# Designing a minibinder for a Hepatospora eriocheir lectin domain protein

The target is the ricin B lectin domain-containing protein from Hepatospora eriocheir.

Target sequence: MRLLIFKLISCVFFTTEKGFLTVNDRGILTVDSNEKNAGNFEFIHLNRDQSTSFKLKFGKNFIVKKKGKNNYFYLSSGSGKNDFFTMKLVPTNSGNKFHINHNGECLSLLKNSYNQTVTRNDCGDDNVLLFNYHKVIGHEPQIIS

Starting minibinder: SRKDRIVAVLLVEFNRLYQEEGMEKLDIYKYLGGELKRMFAPEAKSEDDLDDMADDVLFALQAAVKAQ

Modelled complex:
Amino acid sequence: MRLLIFKLISCVFFTTEKGFLTVNDRGILTVDSNEKNAGNFEFIHLNRDQSTSFKLKFGKNFIVKKKGKNNYFYLSSGSGKNDFFTMKLVPTNSGNKFHINHNGECLSLLKNSYNQTVTRNDCGDDNVLLFNYHKVIGHEPQIIS
Amino acid sequence: SRKDRIVAVLLVEFNRLYQEEGMEKLDIYKYLGGELKRMFAPEAKSEDDLDDMADDVLFALQAAVKAQ
């Protein structure tokens, strides 16, 4: 007799004023206007003596920053030594939202046909993303033999 | 242009790999990226330049896949 059980997992999805944070078919971190395409992410909190830094996991992969002149974030099997994120609370008229920071810069939208996520050192820039996140409880199937 | 010709060829191969071989789109882009790097390697000035040359084509390919 095969036993199928489900492991309870906890994911989040992110909303912004410009759409839903996701990963496209090329594995690049983007913003999509369609809720059905919203990505499911996990926070991987690191036990460190300092601030609440975390890594972002998507499926089996981590979100890391591309080196070189192409400034974007993408899926990698490696977690990246310096690809830690933090959240900073941003009070707004419609409630508290967050900047997501990487290396002191704010996650932002690059206005192009790919809607890729980049960083900007001016966190007041109109293209800086303001996030909320929402917990999603899912079940991961497991086979016990 | 050369880029347009490469993209046209890669779009055909992308669709074959997706439809006939059943490859995941992410894996197809990784595979074609490797092929582009091999093609551009004699012309590239550095490893970073090689990555940028391949990325330029891959962004155009991604747009072509979306538009079809």
């Amino acid at each position: 007799m095969r036993l199928l059980i489900f492991k309870l997992i906890s994911c989040v999805f992110f909303t912004t004023e410009k759409g839903f944070l996701t990963v496209n078919d090329r594995g690049i971190l983007t913003v999509d206007s369609n809720e059905k395409n919203a990505g499911n992410f996990e926070f991987i909190h690191l036990n460190r003596d300092q601030s609440t830094s975390f890594k972002l996991k998507f499926g089996k992969n981590f979100i890391v920053k591309k080196k070189g002149k192409n400034n974007y974030f993408y899926l990698s099997s490696g977690s990246g030594k310096n690809d830690f994120f933090t959240m900073k609370l941003v009070p707004t008229n419609s409630g508290n939202k967050f900047h997501i920071n990487h290396n002191g810069e704010c996650l932002s939208l690059l206005k192009n046909s790919y809607n890729q996520t980049v960083t900007r050192n001016d966190c007041g820039d109109d293209n800086v993303l303001l996030f909320n996140y929402h917990k999603v409880i899912g079940h991961e199937p497991q086979i016990i033999s | 242009s050369r880029k347009d010709r490469i993209v046209a060829v890669l779009l055909v191969e992308f669709n074959r790999l997706y439809q006939e071989e059943g490859m995941e789109k992410l894996d197809i882009y990784k595979y074609l990226g490797g092929e582009l790097k091999r093609m551009f390697a004699p012309e590239a000035k550095s490893e970073d330049d090689l990555d940028d040359m391949a990325d330029d084509v891959l962004f155009a390919l991604q747009a072509a896949v979306k538009a079809q």

All structures and effects on binding described here come from computation, not experiment.

## Design 1

Changing the binder from L to Y at position 26 improved predicted binding. The starting design had no reliable placement on the target, whereas Y26, in helix 2, settled against target R26 and G27. A flat ring may cover this loop and strand better than a branched side chain. This became the template, the best design so far and the base for further changes.

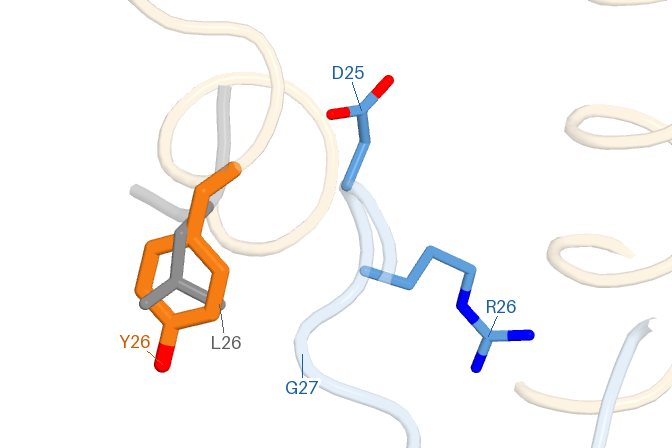
L to Y at position 26 near target D25, R26 and G27, with the old side chain gray, the new one orange and target residues blue. These views use one predicted model apiece and draw its polar contacts as dashes; the discussion ignores those that don't recur across predictions.

## Design 2

With L to F at position 58, the design ranked worse. L58, in helix 3, had rested against target R26, and the variant could not be placed with confidence. A rigid ring may fit poorly beside that arginine, so L58 stayed.

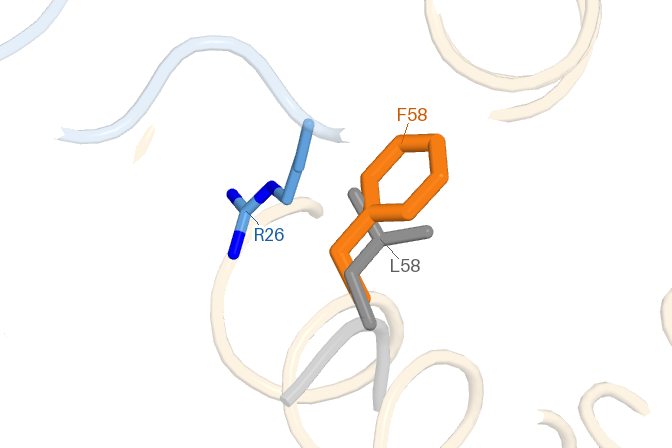
L to F at position 58, beside target R26.

## Design 3

Y to R at position 26, together with D to E at position 51, brought a large predicted loss. Y26 had covered target R26 and G27, while D51 only grazed target K66. No dependable binding arrangement remained. Putting one arginine beside another could be costly, though the two changes cannot be separated. Neither was kept.

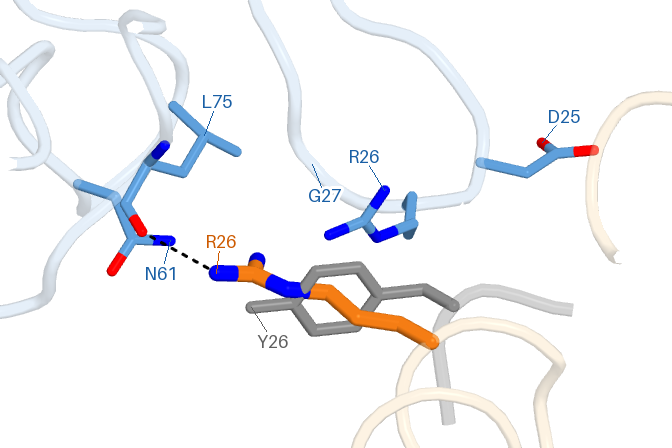
Y to R at position 26, with target D25, R26, G27, N61 and L75.

## Design 4

Y to E at position 29 and F to W at position 59 were computed to be strongly unfavorable. Y29 had lain against target D25 and R26, and F59 against target R26, I28, Y72 and Q116. The variant's position was uncertain, and it was dropped. Glutamate might repel target D25, or tryptophan might be too large for the space.

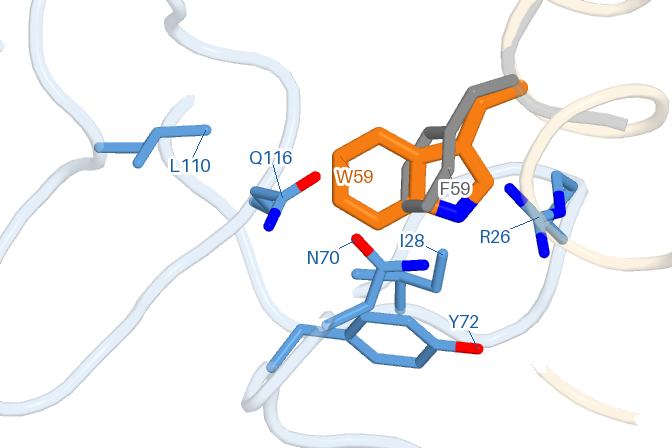
F to W at position 59, laid onto the earlier pose, with target R26, I28, N70, Y72, L110 and Q116.

## Design 5

Combining Y to I at position 26 with Y to R at position 29 made the design far less likely to bind, by the model. Both rings covering target D25 to G27 were gone, and no convincing complex emerged. That stretch may favor broad aromatic surfaces, so the template kept its tyrosines.

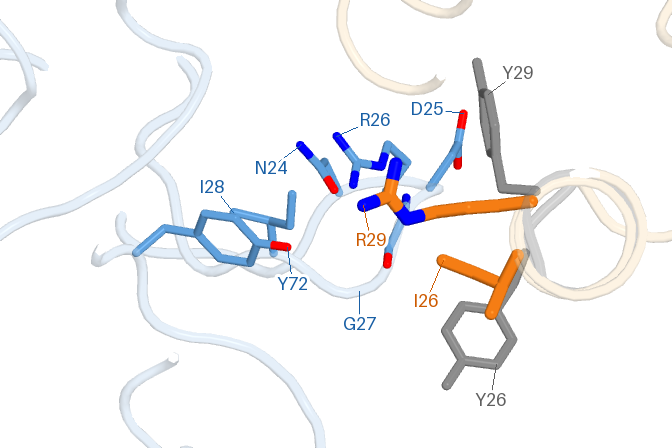
Y to I at position 26 and Y to R at position 29, laid onto the earlier pose, with target N24 through I28 and Y72.

## Design 6

D to E at position 48 left predicted binding essentially unchanged. In helix 3, D48 had no consistent partner, while the longer glutamate reached target G68. Binder D55 also traded a salt bridge with target K66 for a hydrogen bond to target N70. These shifts may have balanced out, and the template stayed as it was.

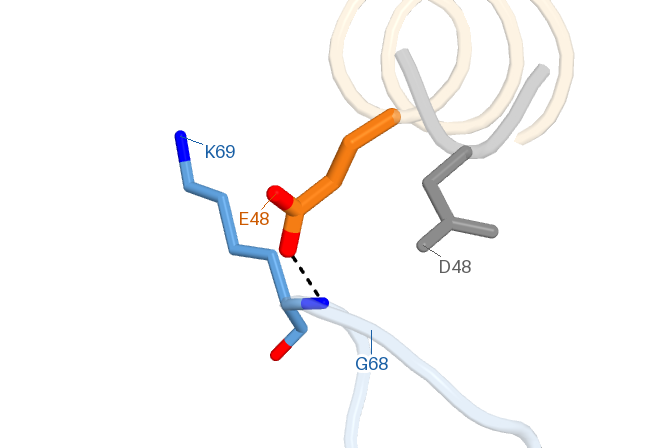
D to E at position 48, near target G68 and K69.

## Design 7

D to Q at position 51 and D to E at position 52 reduced predicted binding. D51 had only brushed target K66, but D52 had formed a salt bridge with it and leaned on target K69. The discarded variant lacked a reliable placement. Losing a negative charge near these lysines, or shifting one outward, could be responsible.

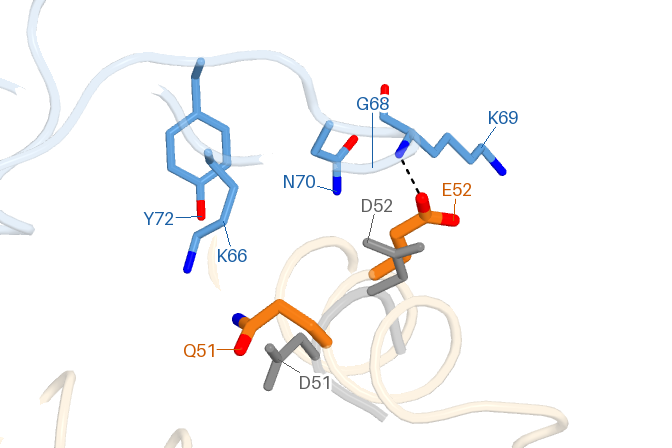
D to Q at position 51 and D to E at position 52, with target K66, G68, K69, N70 and Y72.

## Design 8

K to N at position 66 of the binder gave a predicted gain and became the template. Neither residue, near the end of helix 3, held a steady contact with the target. Binder D55 switched from target K66 to N70, but it had done so in design 6 without benefit. The contacts do not explain this result.

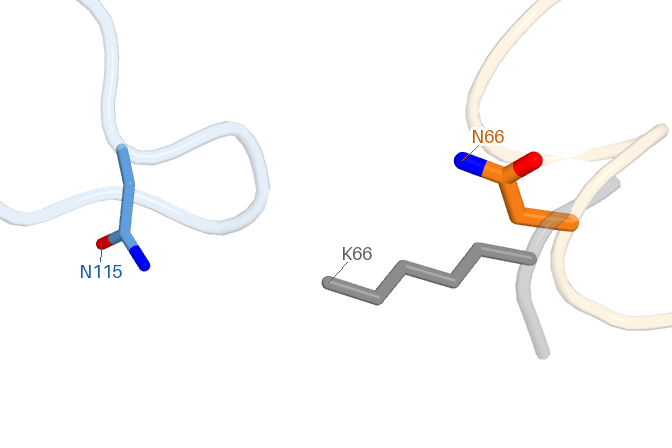
K to N at binder position 66, with target N115.

## Design 9

The pairing of F to M at position 59 and A to Y at position 63 ranked worse and was set aside. In this template, F59 touched target R26, I28, Y72 and Y114, with a backbone hydrogen bond to Y114. M59 retained only packing against Y114, which Y63 also met more fully than alanine had.

Binder D52 gained a salt bridge with target K66, but L58 lost touch with target R26. The added contacts apparently could not make up for the lost packing.

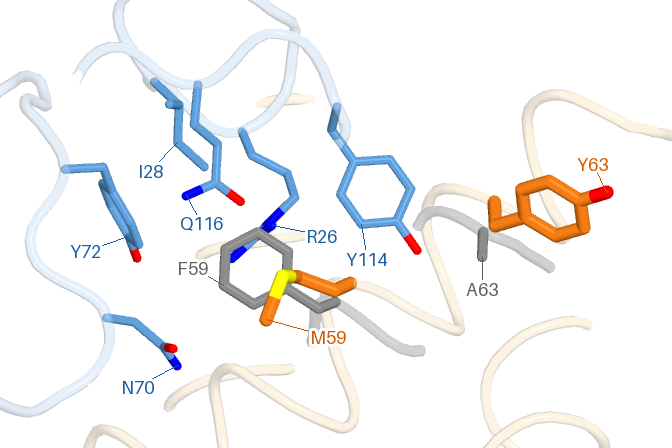
F to M at position 59 and A to Y at position 63, with target R26, I28, N70, Y72, Y114 and Q116.

## Design 10

D to E at position 48, now with L to A at position 50, was computed to be favorable, and both entered the template. D48 had barely reached target K67, whereas E48 lay against target G68 and hydrogen-bonded to its backbone. Binder D52 also gained contact with G68, while position 50 had no steady partner before or after.

Glutamate's reach may suit this loop. However, it made no clear difference alone on an earlier template, so the credit stays with the pair.

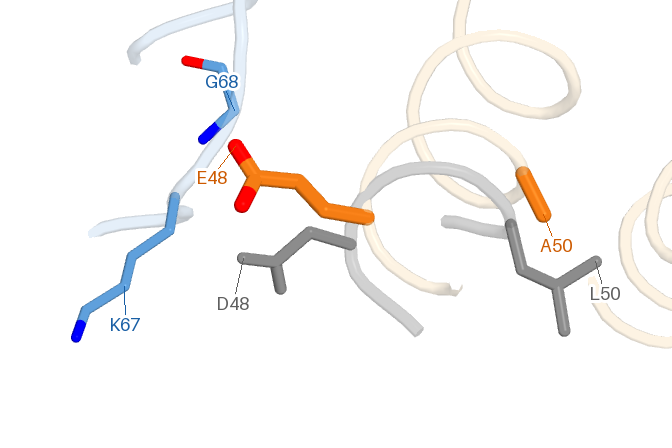
D to E at position 48 and L to A at position 50, with target K67 and G68.

## Design 11

V to T at position 12 and Y to L at position 26 sharply reduced predicted binding and were rejected. Y26 had packed against target R26 and G27 and shared a backbone-to-backbone hydrogen bond with target D25. Leucine only skimmed these residues and target L75, consistent with design 1. Position 12, in helix 1, made no lasting target contact, though a polar residue there might disturb the fold.

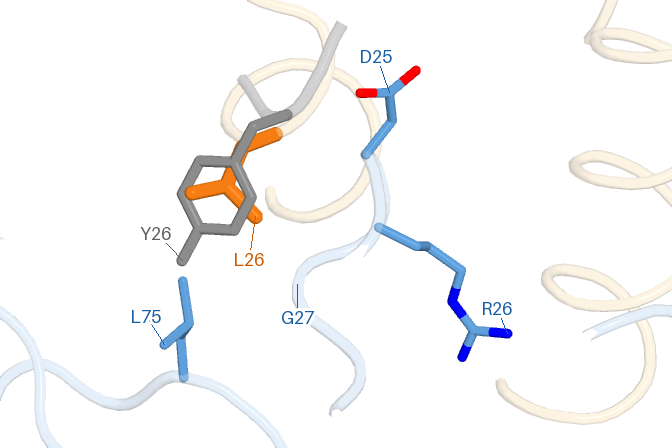
Y to L at position 26, with target D25, R26, G27 and L75.

## Design 12

After E to S at position 24, the design was less likely to bind, by the model. This binder loop position had no stable target contact with either residue, leaving the loss unexplained. E24 was retained.

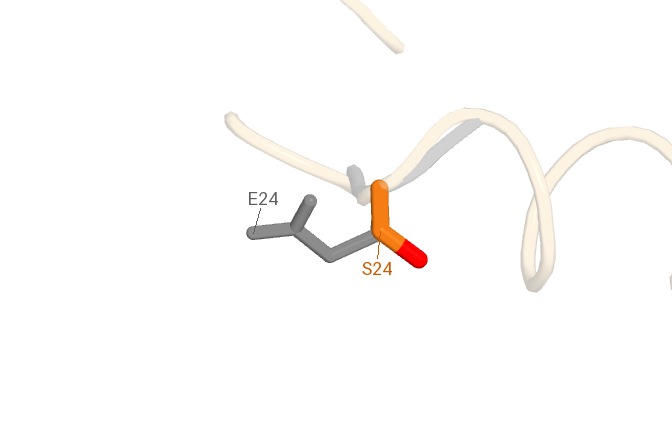
E to S at position 24, with no target residue close enough to be drawn.

## Design 13

K to Y at position 25 plus Y to A at position 29 ranked far worse. K25 had sat against target D25, and Y29 against target D25 and R26. The pair removed both a positive charge and an existing ring from beside that aspartate, either of which might explain why no trustworthy placement was found. Neither change was kept.

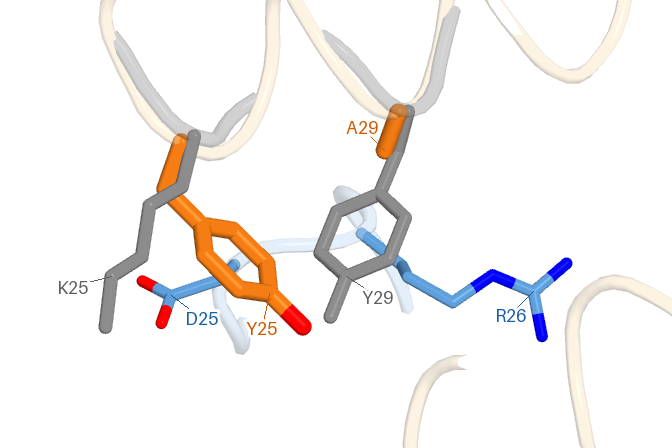
K to Y at position 25 and Y to A at position 29, laid onto the earlier pose, with target D25 and R26.

## Design 14

D to S at position 56 caused a large predicted loss. D56, in helix 3, had made a salt bridge with target K69, while the short, neutral serine found no regular partner. With just one change, this is good evidence that the negative charge mattered in this template. D56 stayed.

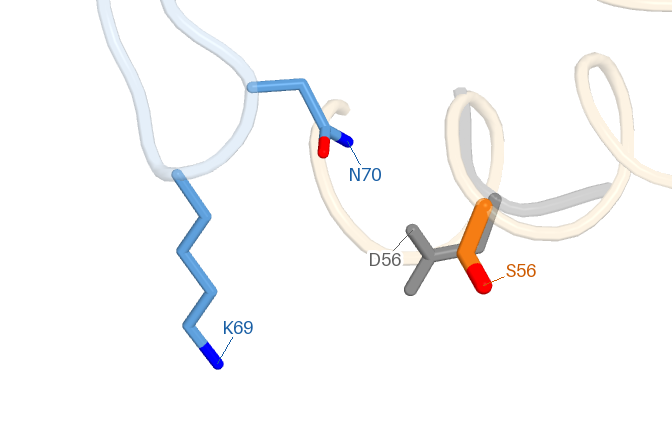
D to S at position 56, near target K69 and N70.

## Design 15

With D to N at position 56 and L to Y at position 58, predicted binding was greatly reduced. The template's salt bridge to target K69 and leucine packing against target R26 gave way to an uncertain complex. Neutralizing position 56 and putting a ring at 58 had each been unfavorable before, so both may have contributed. Both were dropped.

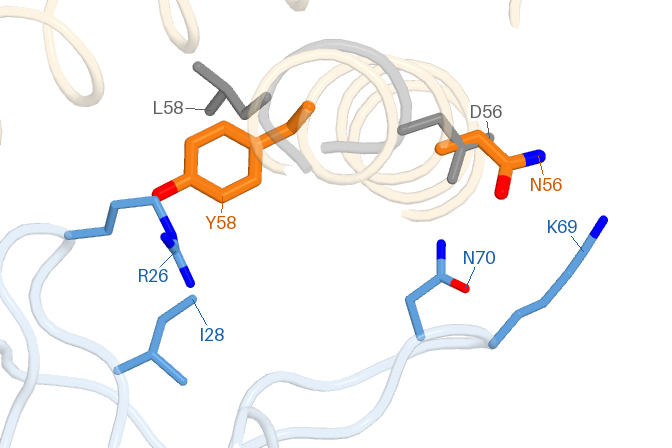
D to N at position 56 and L to Y at position 58, with target R26, I28, K69 and N70.

## Design 16

L to W at position 58 and F to K at position 59 ranked far worse, leaving the template intact. L58 had met target R26, and F59 had nestled among target I28, Y72, Y114 and Q116. The variant had no well-defined placement. Tryptophan may crowd the arginine, while lysine would bring charge into a largely nonpolar patch.

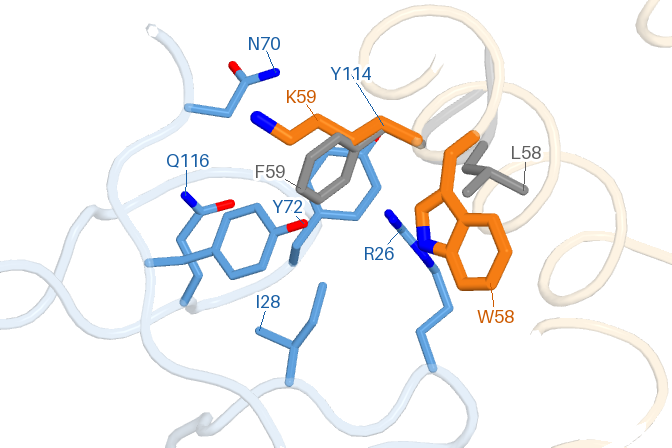
L to W at position 58 and F to K at position 59, laid onto the earlier pose, with target R26, I28, N70, Y72, Y114 and Q116.

## Design 17

E to Q at position 48 with F to L at position 59 was computed to be highly unfavorable and went no further. E48 had hydrogen-bonded to the backbone of target G68, and F59 had filled the patch around target I28 and Y72. The variant could not be positioned reliably. Even these conservative changes remove a charge and a ring, either of which may matter.

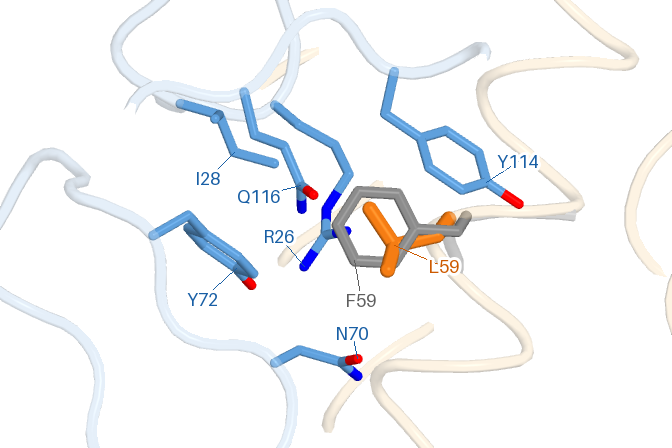
F to L at position 59, with target R26, I28, N70, Y72, Y114 and Q116.

## Design 18

D to K at position 55 made binding much less likely, by the model. D55, in helix 3, had formed a salt bridge with target R26 and both packed against and hydrogen-bonded to target Y72. With lysine, no credible complex emerged, plausibly because attraction to the arginine became repulsion. D55 remained.

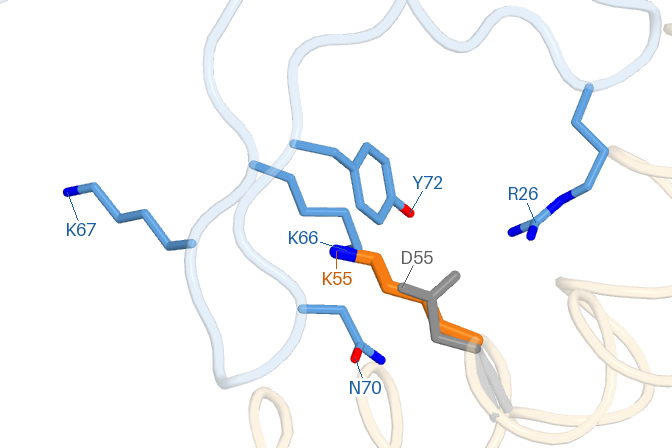
D to K at position 55, laid onto the earlier pose, with target R26, K66, K67, N70 and Y72.

## Design 19

D to A at position 4 and Q to E at position 62 improved predicted binding, and both were kept. Q62, in helix 3, had simply rested on target R26. E62 preserved that contact and added a salt bridge to it, plus a hydrogen bond to target N24. Binder Y26 also gained packing against target D25.

Position 4, in helix 1, had no steady target contact either way. The new charge pairing is a plausible explanation, although it was not tested alone.

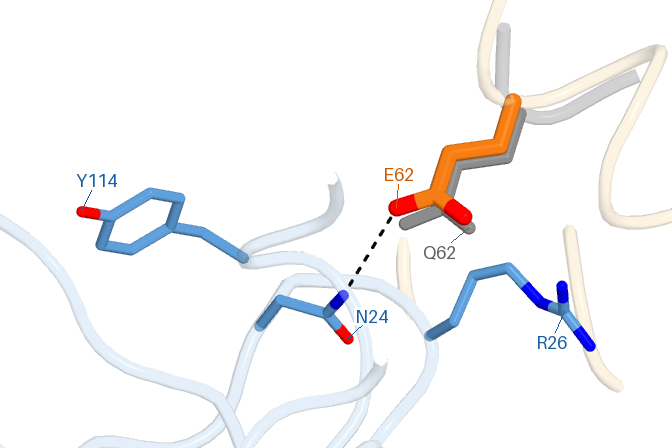
Q to E at position 62, with target N24, R26 and Y114.

## What this target wants

Design 19 was the best overall, ranking far better than the start and having a confidently predicted interface. It carried A4, Y26, E48, A50, E62 and N66.

Final minibinder: SRKARIVAVLLVEFNRLYQEEGMEKYDIYKYLGGELKRMFAPEAKSEEDADDMADDVLFALEAAVNAQ

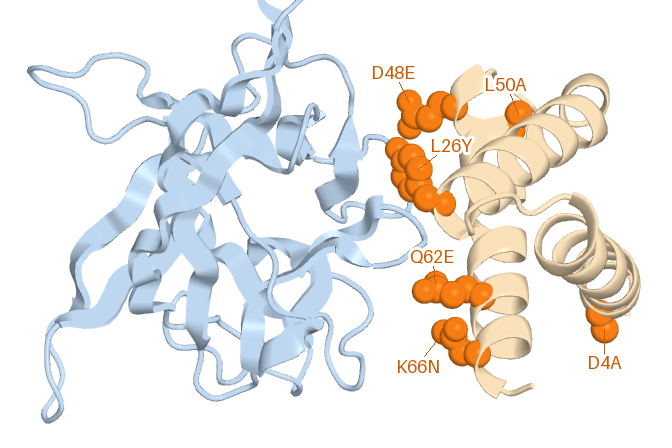
The final complex, with the target pale blue, the binder pale orange and side chains that differ from the start as orange spheres.

On helix 2, the predictions favor tyrosine at position 26, covering target D25 to G27 and L75, with K25 and Y29 alongside target D25. On helix 3, they favor leucine at 58 against target R26 and phenylalanine at 59 against target I28, Y72 and Q116. Every replacement for Y29 or F59 ranked worse, though each came with a second change.

Around that packing, the predictions favor acidic side chains facing the target's basic residues. Binder D55 and E62 paired with target R26, and D55 also hydrogen-bonded to target N70 and Y72. Binder D52 paired with target K66, while E48 reached target G68. D56 also appears worth keeping, although its salt bridge to target K69 was not among the final contacts.

The predictions argue against replacing Y26 with a nonaromatic residue, putting a ring at 58, neutralizing 56 or reversing the charge at 55.